# Substitutions in a minibinder against a Spirochaetota zinc/iron-chelating domain-containing protein

Target sequence: MNDTDKNSFLDNGLQFECISCGHCCRHESGYVFLSEKDINGLAAYQHLSAEIFTKQYCRMVNIGTDIRVSLLETSDNDCIFWNQKCTVYEARPHQCRTYPFWPSIVSSKEQWCREGCDCPGIGRGKNYSREEIHRILEEIKRNKLISCGK

Starting binder sequence: MDYEELAEKIEEALKDPDARKRARKVKALVEEFKEEYPYPSPSVYTKKEFREIVRVVKRVEEEANQ

Structure prediction before any mutation:
């Protein structure tokens, strides 16, 4: 019943492919937290300076003990870059690039399966080995999200 | 720890009569939670839950600064 053995869970890797369903771009959490590298990549893709991109497409989000920068969302809770597809797919922020291999999702079989209820790409496509998943998790640890809470 | 456990621990921390201790305890719990869940996911917590964390931290900080 209870699958809490994280090492055993990942032994054979996990399958995922993005099928452009839009769920992660269009769901109620709405936050896409950004690093400076993310902003620079998105700004270049949009042919804007980082400052102008930030003013036009980002907002500050209080997360309790810090303030982060997130992409804006539309009134329908869609990511501001969702229009029938992700219109900045080639320049996706690190959060979006690493989905669904986040600590919160790959922490257990239970969490992985819960995410699969909302994302049909989970459980199909490329097999990501345990080693690849751990590399992605280490990248997430090192990703320096913008912090404005000083 | 999941959100329900975080909320229970925050509730317990709020029982401390010392405003500075309440703020320290709540902020430490939130930092631990944030380290486990750096990117939001609806399968883990919602935007409403996120906003509730913000409200509680703001409250304990205001009380500690009075």
């Amino acid at each position: 019943m209870n699958d809490t053995d994280k090492n055993s869970f990942l032994d054979n890797g996990l399958q995922f492919e993005c099928i452009s369903c839009g769920h992660c771009c269009r769901h109620e959490s709405g936050y896409v937290f950004l690093s400076e590298k993310d902003i620079n990549g998105l700004a270049a893709y949009q042919h804007l300076s980082a400052e102008i991109f930030t003013k036009q497409y980002c907002r500050m989000v209080n997360i309790g003990t810090d303030i982060r920068v997130s992409l804006l969302e539309t009134s329908d809770n869609d990511c501001i870059f969702w229009n029938q597809k992700c219109t900045v797919y080639e320049a996706r922020p690190h959060q979006c690039r690493t989905y669904p291999f986040w600590p919160s999702i790959v922490s257990s079989k239970e969490q992985w399966c819960r995410e699969g209820c909302d994302c049909p790409g989970i459980g199909r496509g490329k097999n990501y080995s345990r080693e690849e998943i751990h590399r992605i998790l280490e990248e997430i640890k090192r990703n320096k999200l913008i912090s404005c809470g000083k | 720890m999941d959100y329900e456990e975080l909320a229970e621990k925050i509730e317990e921390a709020l029982k401390d009569p010392d405003a500075r201790k309440r703020a320290r305890k709540v902020k430490a719990l939130v930092e631990e939670f944030k380290e486990e869940y750096p990117y939001p996911s609806p399968s883990v917590y919602t935007k409403k839950e996120f906003r509730e964390i913000v409200r509680v931290v703001k409250r304990v900080e205001e009380e500690a600064n009075q």

All structures and binding outcomes described here were predicted computationally rather than measured.

## Phe50Thr

In the starting binder, the first baseline, Phe50 of helix 3 lay against target Tyr31, Phe33 and Ile63. Phe50Thr was predicted to be neutral for binding and was not kept. The binder adopted a different pose, with Thr50 touching only Tyr31, so rearrangement may have offset the lost packing.

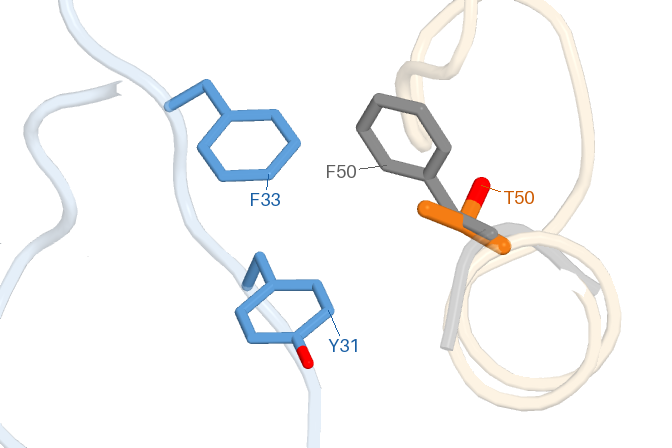
Phe50Thr near target Tyr31 and Phe33 (blue), with the old binder overlaid on the new pose, the old side chain gray and the new one orange. Throughout, dashed lines are the polar contacts of just the one model drawn; the text follows the consensus of the predictions, so the two can differ.

## Lys34Phe

Lys34 in binder helix 2 touched target Ile63 and Arg68, hydrogen-bonded to Thr65 and formed a salt bridge with Asp66. The computed verdict on Lys34Phe was strongly beneficial, and it became the baseline. Phe34 retained only the Ile63 contact. Nonpolar packing and relief of repulsion from Arg68 probably outweighed the lost polar bonds.

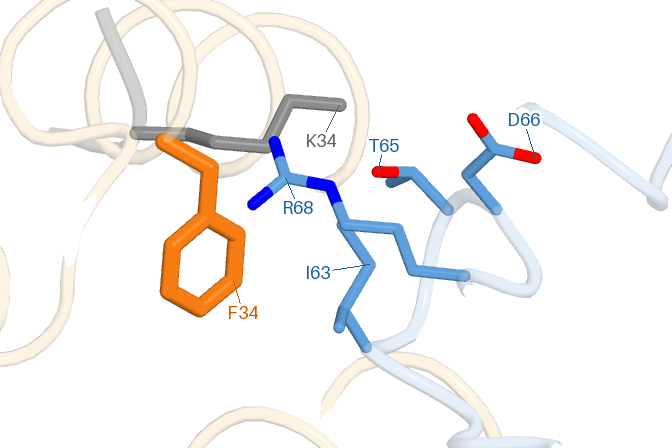
Lys34Phe with target Ile63, Thr65, Asp66 and Arg68.

## Val30Ala and Ser43Lys

Binder Val30 in helix 2 rested on target Thr65, while loop residue Ser43 hydrogen-bonded to target Gln111. Val30Ala with Ser43Lys was expected to leave the design far less able to bind. Lys43 reached target Arg114, Glu115 and Asp118, but Ala30 only grazed Thr65, and binder Lys27 lost it. Weakened packing there may have contributed, although neither substitution was tested alone.

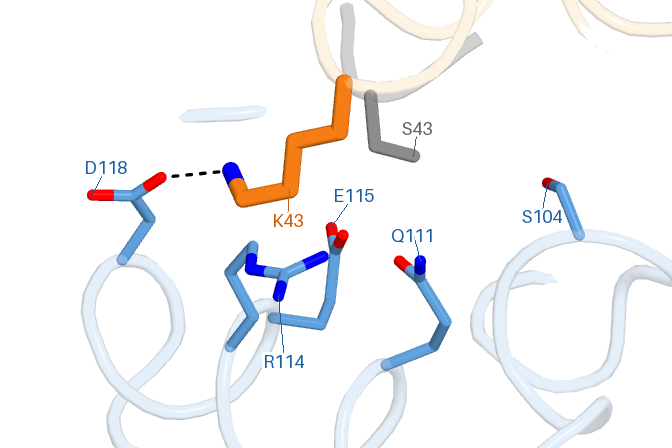
Ser43Lys with target Gln111, Arg114, Glu115 and Asp118.

## Val54Ile

Val54 in binder helix 3 contacted target Asn62, Ile63 and Gly64. Variant Val54Ile was modelled as a compromised binder. Ile54 kept Ile63 and Gly64 but lost Asn62, suggesting that extra bulk fitted this target loop poorly.

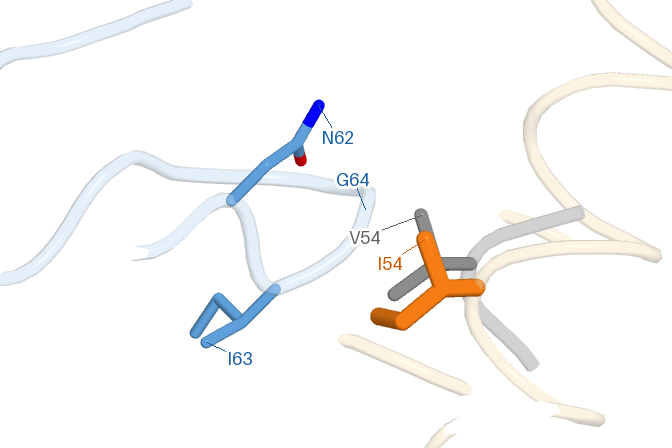
Val54Ile with target Asn62, Ile63 and Gly64.

## Val30Pro

Val30Pro replaced the helix 2 valine resting on target Thr65. For predicted binding, it was detrimental. Pro30 made no lasting target contact, and binder Val54 lost target Gly64. Proline lacks a backbone hydrogen-bond donor and may have distorted the helix.

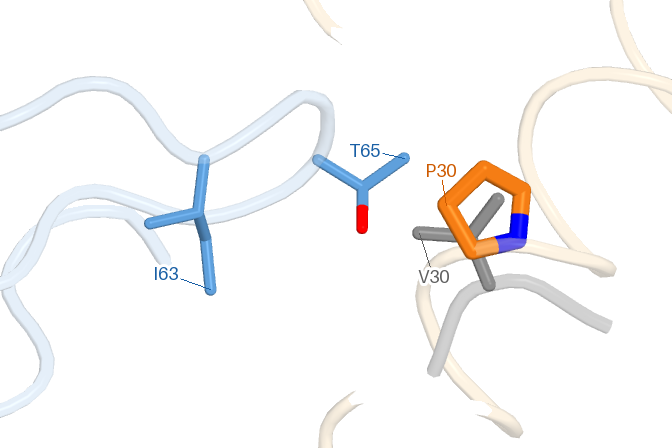
Val30Pro with target Ile63 and Thr65.

## Pro40Ala and Ser43Pro

In the binder loop, Pro40 lay against target Tyr31 and Phe33, and Ser43 bonded to target Gln111. Pro40Ala with Ser43Pro amounted to a predicted downgrade. Neither new residue engaged the target consistently, so lost ring packing, the lost hydrogen bond or both could have been responsible.

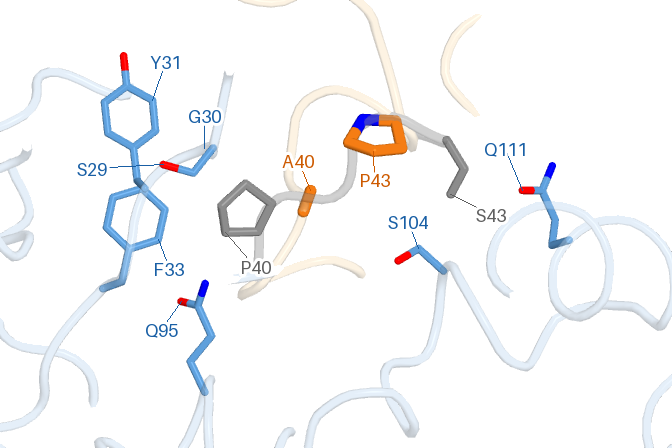
Pro40Ala and Ser43Pro with target Tyr31, Phe33 and Gln111.

## Lys47Arg and Lys58Arg

In binder helix 3, Lys47 formed a salt bridge with target Glu73, whereas Lys58 had no regular partner. Lys47Arg with Lys58Arg was computed to be inconsequential, and the baseline stood. Arg47 preserved the bridge but approached the like-charged target Arg59, while Arg58 remained unengaged. Conserving charge apparently changed little.

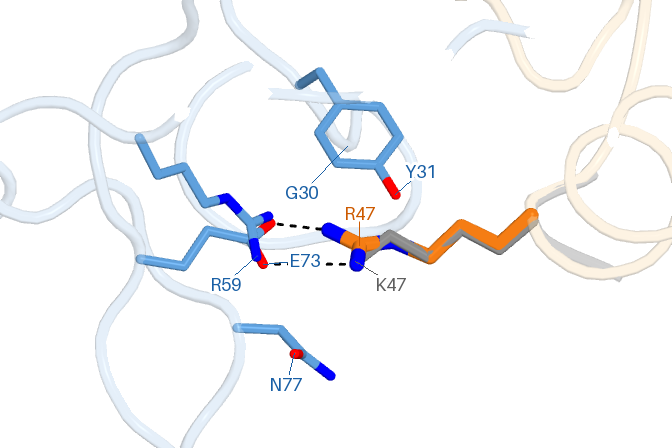
Lys47Arg with target Arg59 and Glu73.

## Tyr39Thr and Val54Thr

Binder loop residue Tyr39 hydrogen-bonded to target His94 and Asn143 and nestled among Gln95, Trp102, Ile140 and Leu145. Binder Val54 touched target Asn62 through Gly64. Tyr39Thr with Val54Thr was predicted to leave the design much less able to bind, and it could not be placed reliably on the target. Threonine was probably too short to replace the tyrosine, though Val54Thr may also have contributed.

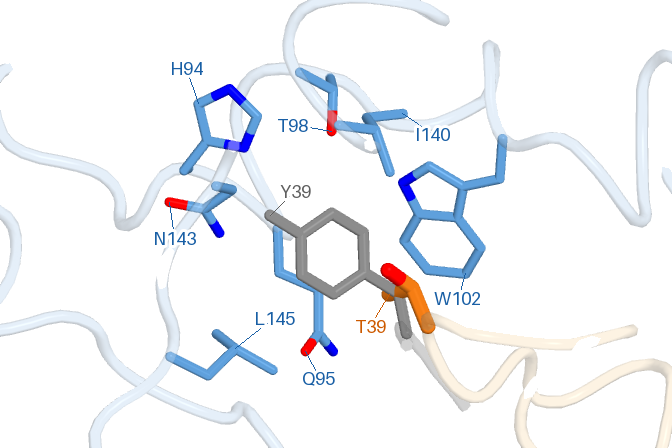
Tyr39Thr with target His94, Trp102, Ile140 and Asn143.

## Glu31Lys and Phe50Thr

Binder Glu31 in helix 2 touched target Thr65, and Phe50 now met target Tyr31, Val61 and Ile63. The design combining Glu31Lys and Phe50Thr behaved as an improved binder in the predictions and became the baseline. Lys31 scarcely reached Thr65, while Thr50 kept Tyr31 and Ile63. Binder Phe34 gained a backbone hydrogen bond to target Arg68, Ser41 a hydrogen bond to target Ser104, and Thr46 a contact with target Ser29. The pair may have let the binder settle more favorably.

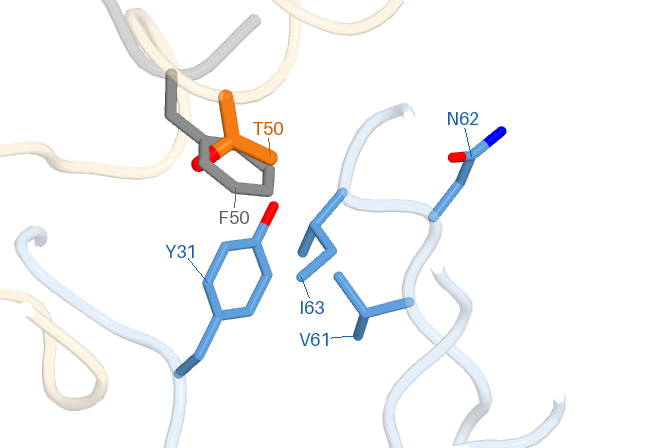
Phe50Thr with target Tyr31, Val61 and Ile63.

## Asp18Glu and Thr50Phe

Binder loop residue Asp18 had no persistent target contact, while Thr50 touched target Tyr31 and Ile63. For modelled binding, Asp18Glu with Thr50Phe was detrimental. Phe50 regained target Val61 and other contacts appeared, but binder Thr46 lost target Ser29. Because Glu18 also stayed unengaged, the larger ring was the likelier cause.

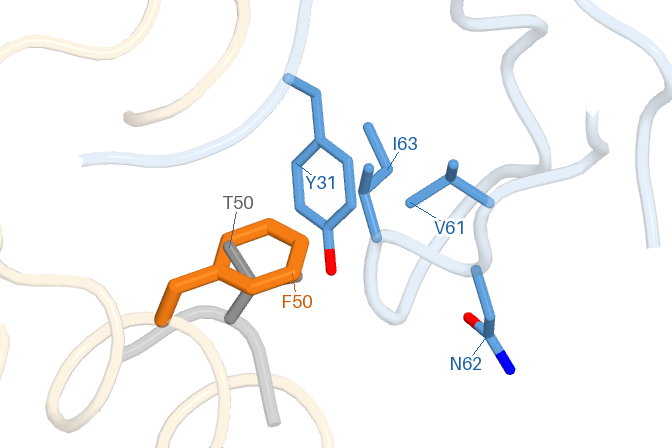
Thr50Phe with target Tyr31, Val61 and Ile63.

## Phe34Ile and Lys47Gln

Binder Phe34 engaged target Ile63 and Arg68, while Lys47 touched target Gly30 and Tyr31 and paired with Glu73 near Arg59. Phe34Ile with Lys47Gln represented a downgrade in predicted binding. Ile34 kept both contacts. Gln47 touched target Ser29 and Tyr31 and bonded to the Ser29 backbone, but the salt bridge disappeared. That loss was a plausible cause, though it was not isolated.

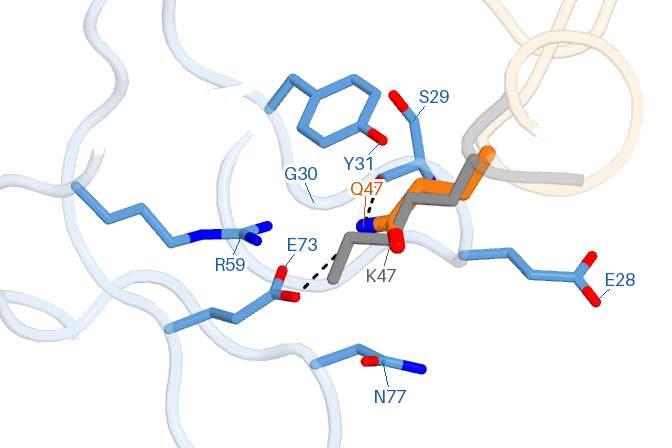
Lys47Gln with target Ser29, Tyr31, Arg59 and Glu73.

## Lys27Ser and Glu36Lys

In binder helix 2, Lys27 leaned on target Thr65 and Glu36 brushed target Pro103. The computed verdict on Lys27Ser with Glu36Lys was severely detrimental. Ser27 met target Gly64 instead, and Lys36 remained marginal. Despite new contacts elsewhere, binder Val30 lost Thr65, and Phe34 and Pro38 lost their backbone bonds to target Arg68, suggesting that helix 2 had slipped.

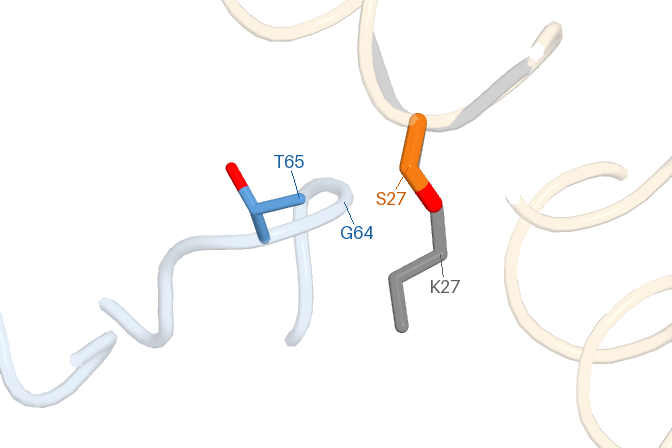
Lys27Ser with target Gly64 and Thr65, the old binder overlaid on the new pose.

## Thr50Val and Val54Asn

Binder Thr50 contacted target Tyr31 and Ile63, and Val54 contacted target Asn62 and Ile63. Thr50Val with Val54Asn was expected to leave binding about unchanged and was not kept. The similarly sized Val50 preserved its packing, and Asn54 hydrogen-bonded to the target backbone at Asn62 and Gly64. Loss of the bond from binder Ser41 to target Ser104 may have offset this gain.

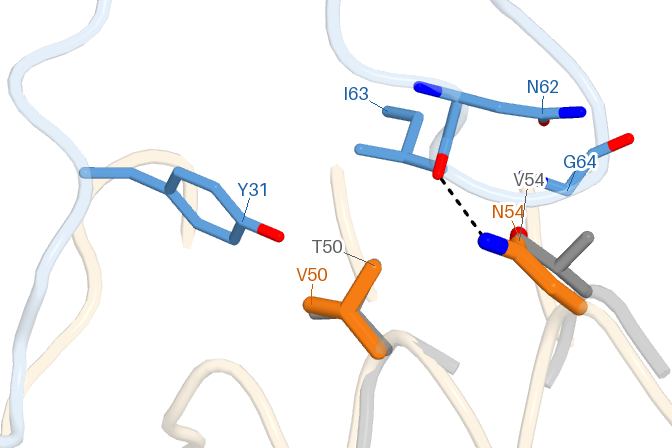
Thr50Val and Val54Asn with target Tyr31, Asn62, Ile63 and Gly64.

## Pro40Tyr and Val54Ala

Binder Pro40 sat against target Tyr31 and Phe33, and Val54 against target Asn62 and Ile63. The Pro40Tyr and Val54Ala variant was modelled as an improved binder and became the baseline. Tyr40 covered target Gly30 and Tyr31, Ala54 kept only Asn62, and binder Tyr39 gained packing against target His94. The broader ring at 40, reduced bulk at 54 or both may have helped, despite some contacts lost elsewhere.

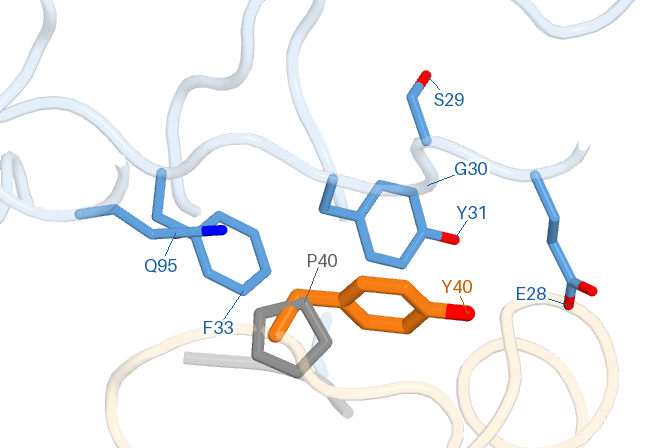
Pro40Tyr with target Gly30, Tyr31 and Phe33.

## Phe34Gln

Binder Phe34 lay on target Ile63 and made a backbone hydrogen bond to Arg68. For predicted binding, Phe34Gln was detrimental. Gln34 still touched Ile63 and bonded to its backbone, but the Arg68 bond was lost. A polar amide probably suited the isoleucine less well than an aromatic ring.

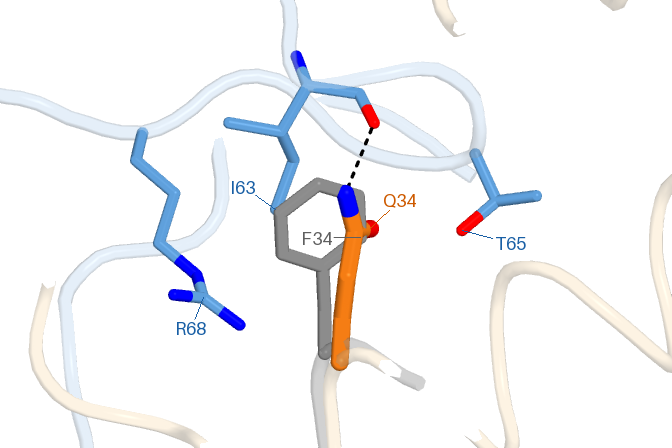
Phe34Gln with target Ile63, Thr65 and Arg68.

## Lys31Gln

Binder Lys31 made only glancing contact with target Thr65. Lys31Gln was a neutral substitution in the predictions and was not kept. Gln31 was equally peripheral, suggesting that positive charge mattered little there.

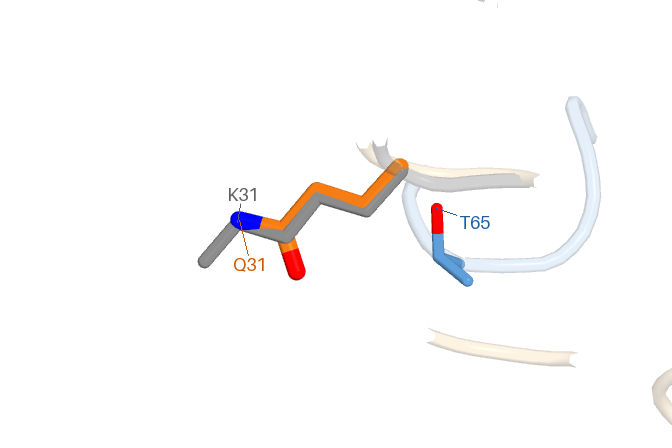
Lys31Gln with target Thr65.

## Final design and target preferences

The best design carried Glu31Lys, Lys34Phe, Pro40Tyr, Phe50Thr and Val54Ala. It was predicted to bind far better than the start, with a confidently modelled interface.

Final binder sequence: MDYEELAEKIEEALKDPDARKRARKVKALVKEFFEEYPYYSPSVYTKKETREIARVVKRVEEEANQ

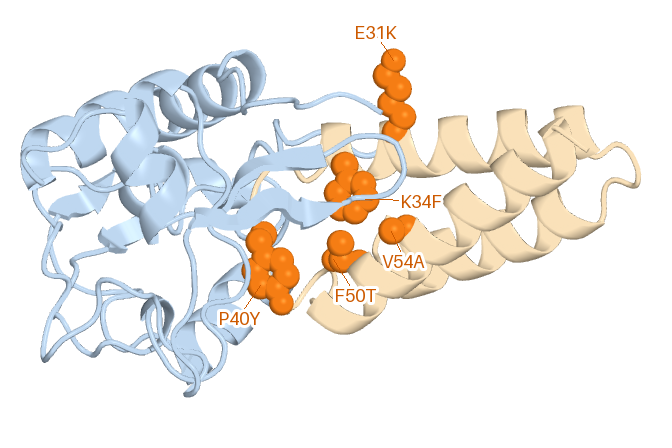
The final complex, with the target pale blue, the binder pale orange and side chains differing from the start as orange spheres.

The predictions most clearly favored phenylalanine at binder position 34, against target Ile63, over lysine or glutamine. In the binder loop, they favored designs keeping Tyr39, whose ring and hydroxyl engaged the site around target His94, Trp102 and Asn143, and a ring at 40 against target Tyr31. Tyrosine at 40 helped in combination with Ala54.

Along the binder helices, favored designs kept Lys27 and Val30 against target Thr65 and a positive charge at 47 facing target Glu73. Compact side chains suited 50 and 54 in the later baselines, while 31 tolerated lysine or glutamine. The predictions argued against proline at 30 and isoleucine at 54 and, on the weaker evidence of paired substitutions, against shortening 27, 30 or 39, placing alanine at 40, replacing Ser43 or neutralizing 47.